Target, an MmcQ/YjbR family DNA-binding protein: MNIEELYNYCLSIPGAEATTPFDDVTLVMKVCDKMFALIPLDAERLCIALKCDPDKAAQLREEYNCVEPAFHMNKTYWNTIYLTGEMADEEVKRWVRHSVDEVIKKLPKKRQKEYYGSVEQ

Starting minibinder: QVDRELIARNFRKLARLIRERHPDVDPILLRIAILGLADGPYGRAILRILRALRRGEPVDERDLRRVERAIVRRARELARRQ

Backbone model:
Amino acid sequence: MNIEELYNYCLSIPGAEATTPFDDVTLVMKVCDKMFALIPLDAERLCIALKCDPDKAAQLREEYNCVEPAFHMNKTYWNTIYLTGEMADEEVKRWVRHSVDEVIKKLPKKRQKEYYGSVEQ
Amino acid sequence: QVDRELIARNFRKLARLIRERHPDVDPILLRIAILGLADGPYGRAILRILRALRRGEPVDERDLRRVERAIVRRARELARRQ
Repeated sequence: MNIEELYNYCLSIPGAEATTPFDDVTLVMKVCDKMFALIPLDAERLCIALKCDPDKAAQLREEYNCVEPAFHMNKTYWNTIYLTGEMADEEVKRWVRHSVDEVIKKLPKKRQKEYYGSVEQ
Repeated sequence: QVDRELIARNFRKLARLIRERHPDVDPILLRIAILGLADGPYGRAILRILRALRRGEPVDERDLRRVERAIVRRARELARRQ
């Protein structure tokens, strides 16, 4: 999966927006005004930072060489995944969706219901 | 490969050059299109342009015309998916 495919997948998440809030090379994907993905366009290796359940985040770091704690984010909740081919593209996409769910679950219940109600099928 | 470093450090120079000629194109999508096409059939032409930009040298006009058209077209295709 290349940068265009990764971008298109993240943008396909219902309610997703692409922003550059920090500089002109740090792509931040948001849903409900909350970041769910960070893609550094100036990285030599294609990678994505994603929010993750803390226990699953630790398990992924043990399971995969391509998964590291996110360097500039809360390492308890954020992993960086390098798209090296070690992790299958479909699993990367599952962790993107997981990140969205982790972000949404921290919102007030009313907003959670609105989000999931609007994306029904 | 050294090509990844060249791209990572210099793709913004190419984006700036193209954006001056196409100010209507989304600057994020332009950058994504450059990076995406660097891995495809335009990769060699893009790398030649990036080397010239890194060195402050004139860019080959044939390379530039071909690459610019492809990048702008791709950036506009990405915009339509929104």

All structures and binding changes described here are computational predictions, not measurements.

## Mutant 1: Phe11Pro

What happens when proline replaces Phe11 in the binder's first helix?

Result: A large predicted loss, so the starting design remains the incumbent. Phe11 rests against the target's Val25, Leu41 and Asp42, whereas proline only grazes the last two. Binder Glu5 and Ala8 also lose contact with target Glu44, perhaps because proline distorts the helix.

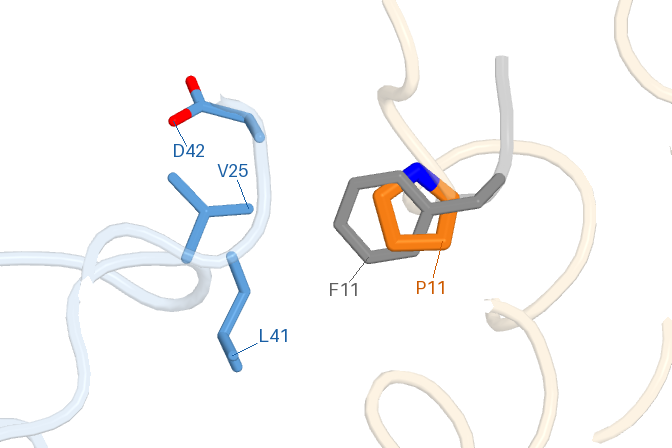
Phe11Pro, with the old side chain gray, the new one orange, and target Val25, Leu41 and Asp42 blue. Dashes in these pictures mark polar contacts in a single prediction; the text goes by what most predictions agree on, which may be fewer bonds.

## Mutant 2: Ala8His

How does histidine fare in place of Ala8, a turn earlier?

Result: It is predicted to weaken binding. Alanine touches only target Glu44; histidine adds Asp42 and Ala43, hydrogen bonding to the latter's backbone. However, binder Glu5 stops packing against Glu44, suggesting that the ring crowds its neighbors.

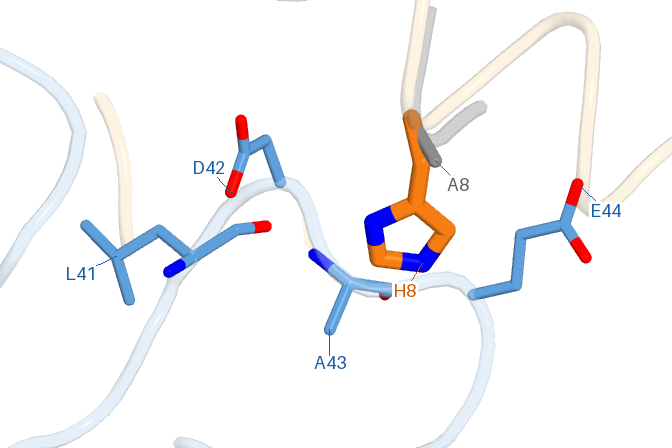
Ala8His beside target Asp42, Ala43 and Glu44.

## Mutant 3: Leu50Ile

Does exchanging Leu50 in helix 3 for its isomer matter?

Result: Yes, the substitution is predicted to be damaging. Neither side chain makes lasting contact with the target, though binder Ala8 loses touch with target Glu44. The effect is presumably indirect.

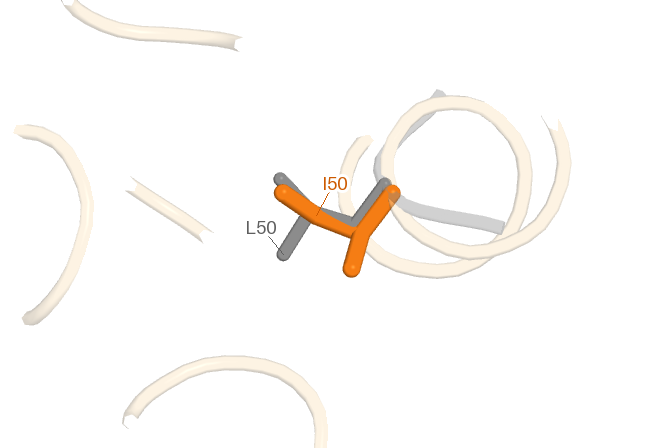
Leu50Ile, with no target residue close enough to draw.

## Mutant 4: Phe11Gln

Can polar glutamine stand in for Phe11?

Result: The mutant shows a predicted loss. Glutamine hydrogen bonds to the backbone of target Leu41 but gives up the ring's packing, and binder Arg31 loses its salt bridge to target Asp24. One hydrogen bond seems poor compensation for uncovering nonpolar surface.

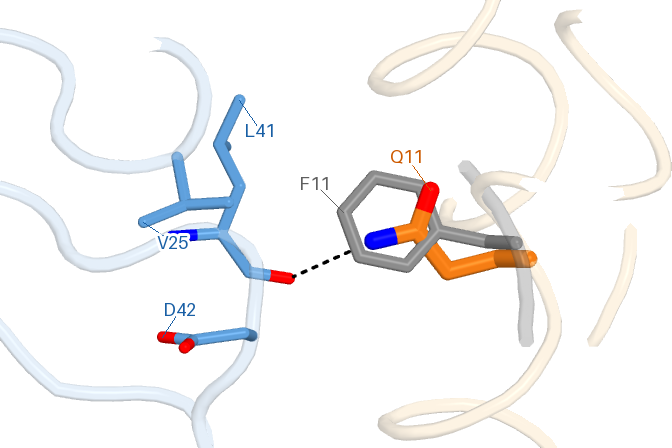
Phe11Gln with target Val25, Leu41 and Asp42.

## Mutant 5: Arg44Pro

What does proline do in place of the binder's Arg44, in helix 3?

Result: It is predicted to be tolerated, but is not carried forward. Neither residue has a steady partner on the target, which may explain the indifference.

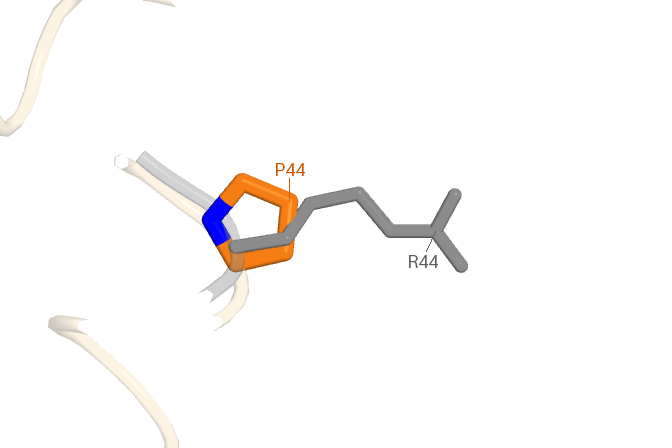
Arg44Pro, with no target residue within drawing distance.

## Mutant 6: Ala8Phe

Does a hydrophobic ring suit position 8 of helix 1?

Result: Phenylalanine is predicted to weaken binding greatly. Like histidine, it reaches beyond target Glu44 to Asp42 and Ala43, while binder Glu5 loses its packing against Glu44. Touching more residues need not mean fitting better.

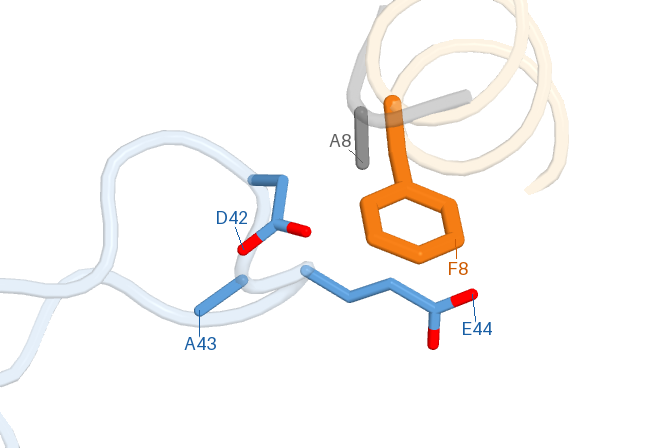
Ala8Phe beside target Asp42, Ala43 and Glu44.

## Mutant 7: Arg74Tyr

What if Arg74 in helix 4 becomes tyrosine?

Result: The predicted loss is large. Arginine lies against target Glu4 and forms a salt bridge with it, which neutral tyrosine cannot do. The missing charge is a plausible cause, but tyrosine's placement is too uncertain to interpret.

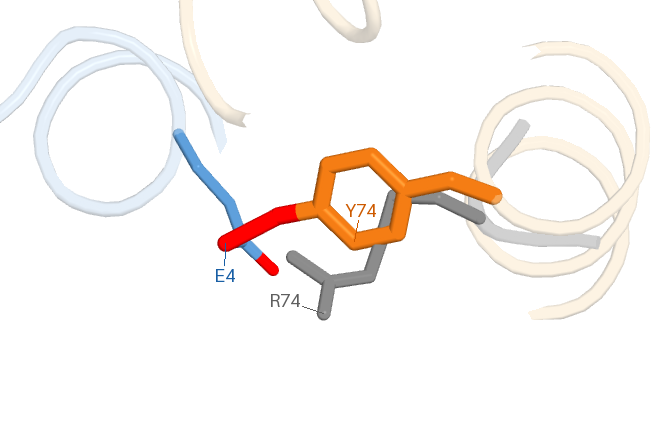
Arg74Tyr with target Glu4.

## Mutant 8: Ile28Leu

How does leucine compare with Ile28 in helix 2?

Result: It brings a predicted gain, and this mutant becomes the incumbent. Isoleucine contacts target Thr20, whereas leucine reaches target Leu27; binder Leu78 also meets target Glu4. Branching farther from the backbone may help the side chain find a more hydrophobic partner.

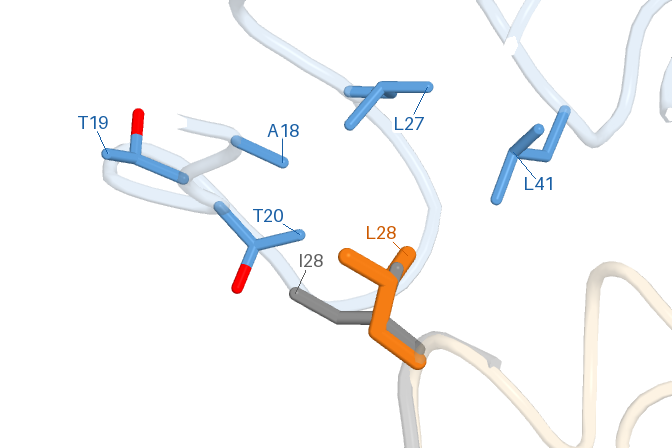
Ile28Leu among target residues including Thr20, Leu27 and Leu41.

## Mutant 9: Arg31Lys

With Leu28 in place, what follows from changing Arg31, on the same helix, to lysine?

Result: The substitution is predicted to strengthen binding and joins Ile28Leu in the incumbent. Lysine keeps the salt bridge to target Asp24 and trades packing against it for a hydrogen bond to its backbone, while binder Ile32 gains contact with target Leu41. The starting design had both added contacts, so the shorter side chain may be restoring them alongside Leu28.

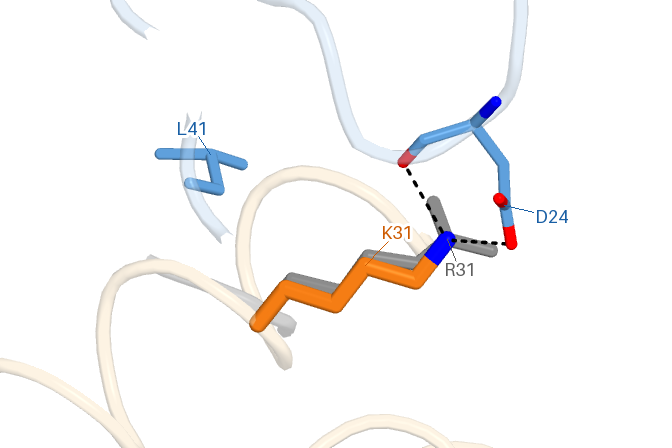
Arg31Lys with target Asp24 and Leu41.

## Mutant 10: Leu35Gly

What is the effect of reducing Leu35 in helix 2 to glycine?

Result: It is predicted to be very damaging. Leucine covers target Leu41, while glycine merely brushes target Ile3. New contacts elsewhere, including a salt bridge from binder Arg9 to target Glu44, apparently cannot replace that hydrophobic packing. Glycine may also loosen the helix.

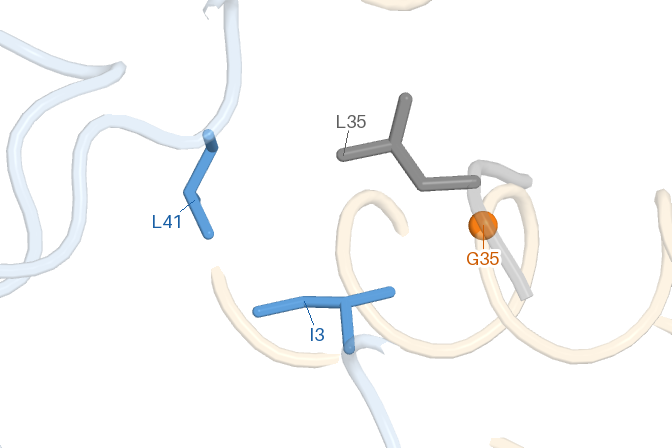
Leu35Gly with target Ile3 and Leu41.

## Mutant 11: Glu5Arg

Does reversing the charge of Glu5 in helix 1, using arginine, change anything?

Result: Predicted binding is about the same, and Glu5 stays. Arginine turns a like-charge encounter with target Glu44 into a salt bridge and keeps the packing. The contacts do not explain why this brings no benefit.

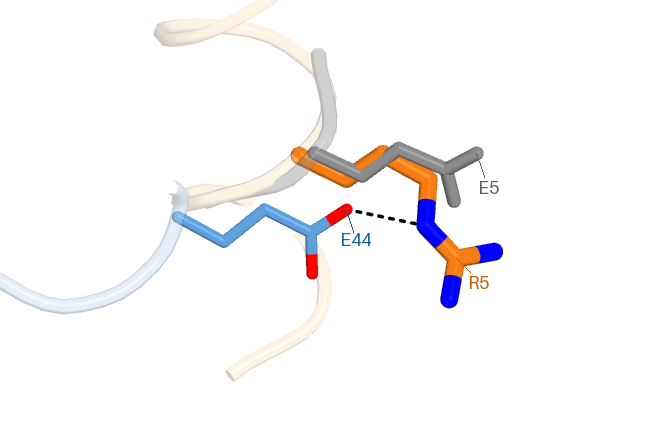
Glu5Arg beside target Glu44.

## Mutant 12: Arg4Ala

What about trimming the neighboring Arg4 to alanine?

Result: This is predicted to be tolerated, leaving the incumbent unchanged. Both residues touch target Glu44, so arginine's length and charge appear dispensable here.

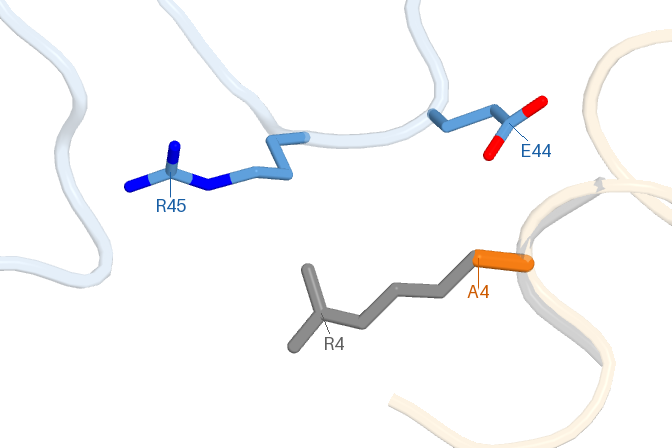
Arg4Ala with target Glu44 and Arg45.

## Mutant 13: Gly36Met

How does the binder respond to methionine at Gly36 in helix 2?

Result: With a predicted loss. Glycine skims target Ile3 and Glu4, and methionine presses against both, plus Asn2. Yet binder Ile32 and Arg74 stop packing against Glu4, and binder Leu28 leaves target Thr20, as though the added bulk wedges the surfaces apart.

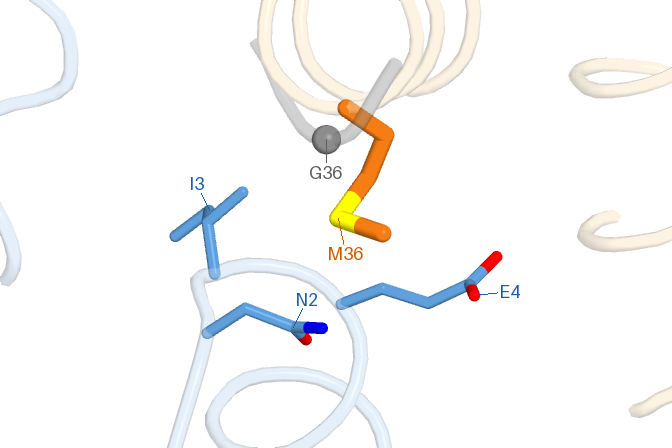
Gly36Met beside target Asn2, Ile3 and Glu4.

## Mutant 14: Arg81Ala

Can alanine replace Arg81 at the end of helix 4?

Result: The substitution is predicted to be neutral and is not kept. Arginine has only a glancing contact with target Asn8 and alanine has no persistent one, so there is probably little to lose.

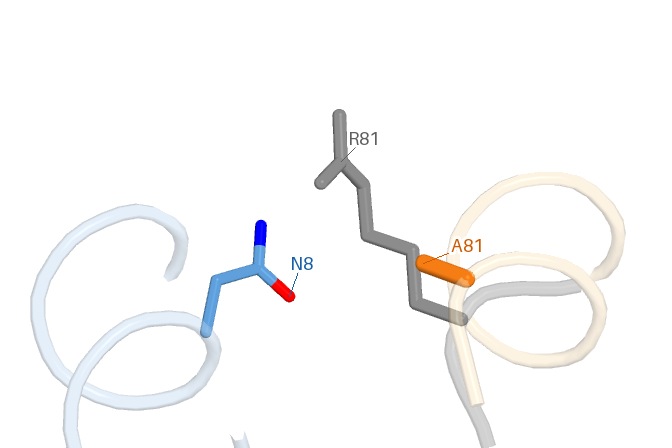
Arg81Ala with target Asn8.

## Mutant 15: Ala8Met

How does flexible methionine do in place of Ala8?

Result: It produces a large predicted loss. Methionine meets target Asp42 and Ala43 instead of Glu44, and binder Glu5 also parts from Glu44. Histidine, phenylalanine and methionine differ in chemistry but all exceed alanine in size, which points to limited room.

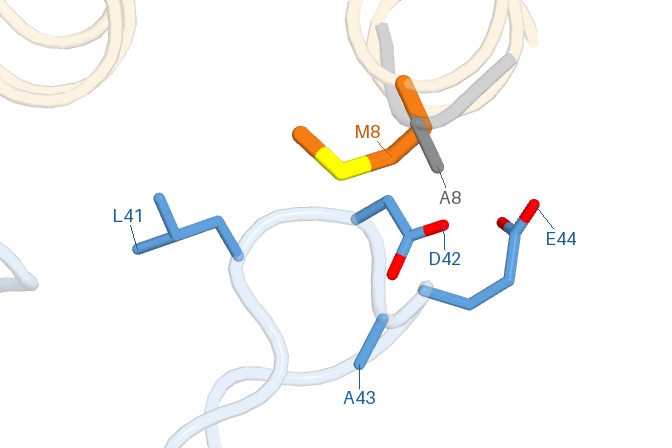
Ala8Met beside target Asp42, Ala43 and Glu44.

## Mutant 16: Lys31Asn

What happens if the incumbent's Lys31 becomes asparagine?

Result: Binding is predicted to weaken. The hydrogen bond to the backbone of target Asp24 survives, but the salt bridge does not. Positive charge, shared by lysine and arginine, therefore seems to matter here.

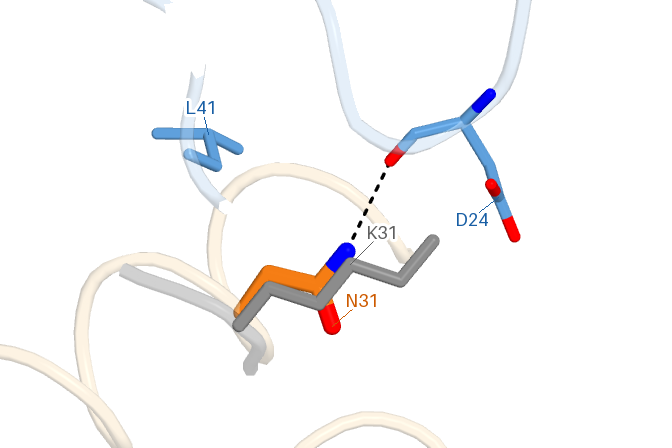
Lys31Asn with target Asp24 and Leu41.

## Mutant 17: Glu5His

Does histidine at the binder's Glu5 make a difference?

Result: No appreciable change is predicted, and the incumbent stands. Histidine still lies against target Glu44, replacing the like-charge pairing with a hydrogen bond. Together with Glu5Arg, this suggests that charge counts for little at position 5.

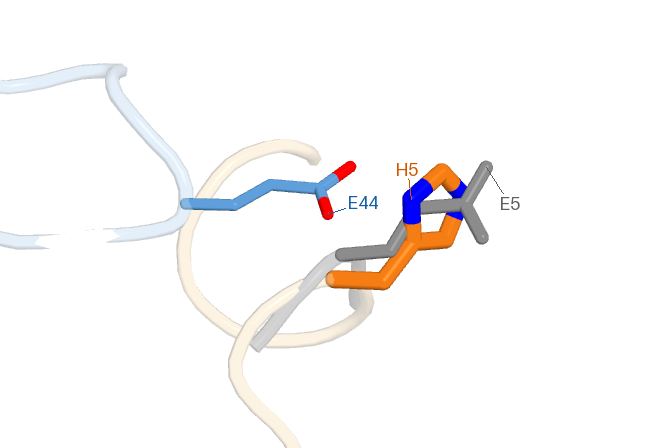
Glu5His beside target Glu44.

## Mutant 18: Phe11Leu

How does leucine, another hydrophobic residue, compare with Phe11?

Result: It is predicted to be highly damaging. Leucine keeps the contact with target Leu41 but loses Val25 and Asp42, and binder Ala8 shifts from target Glu44 to Asp42. Hydrophobicity alone seems insufficient: like proline and glutamine, leucine lacks the aromatic ring's breadth.

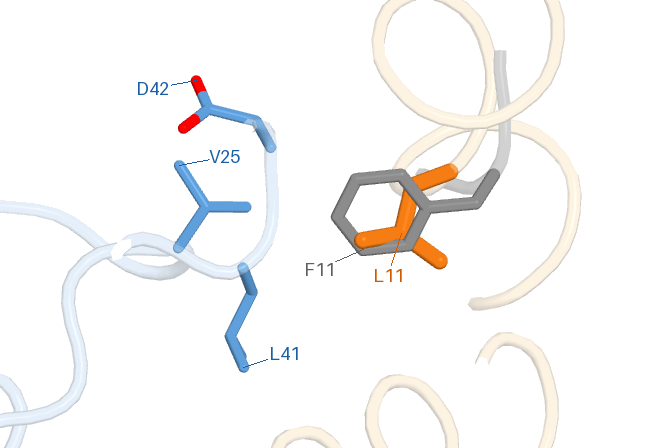
Phe11Leu with target Val25, Leu41 and Asp42.

## Mutant 19: Ile32Val

What comes of shortening Ile32 in helix 2 to valine?

Result: A predicted loss. Valine retains target Glu4 and Tyr7 but no longer reaches Leu41, so isoleucine's extra carbon probably completes the hydrophobic packing there.

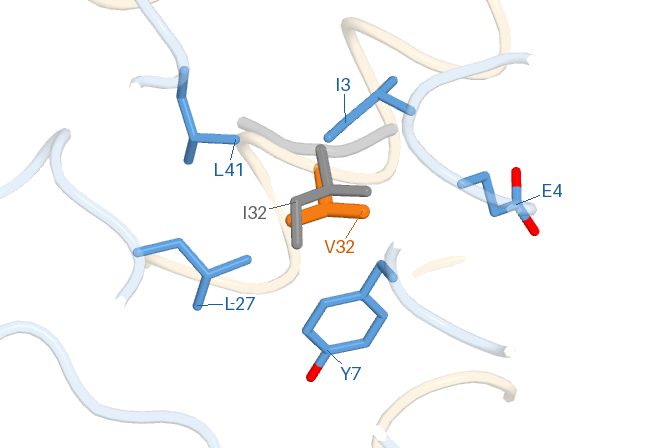
Ile32Val among target residues including Glu4, Tyr7 and Leu41.

## The final design

The best design carries Ile28Leu and Arg31Lys. Together they give a large predicted gain over the start, with a confidently modelled interface.

Final sequence: QVDRELIARNFRKLARLIRERHPDVDPLLLKIAILGLADGPYGRAILRILRALRRGEPVDERDLRRVERAIVRRARELARRQ

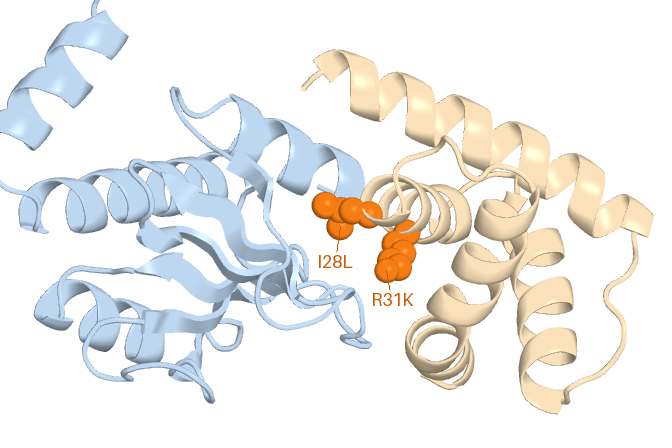
The final complex, with the target pale blue, the binder pale orange, and the substituted Leu28 and Lys31 as orange spheres.

## What this target wants

The predictions favor close hydrophobic packing around target Leu41, supplied by an aromatic ring at binder position 11, isoleucine at 32 and leucine at 35. Leucine is preferred to isoleucine at 28, where it touches both target Thr20 and Leu27 in the final design. Positive charges are favored at two sites: lysine at 31 for target Asp24 and, with a less certain explanation, arginine at 74 for target Glu4.

They disfavor shrinking the side chains at binder positions 11, 32 and 35, or adding bulk at Ala8 and Gly36, even when it creates contacts. Leu50 is better left as leucine than changed to isoleucine, although it lies off the interface. Binder positions 4, 5, 44 and 81 accept the substitutions tried, with no predicted advantage.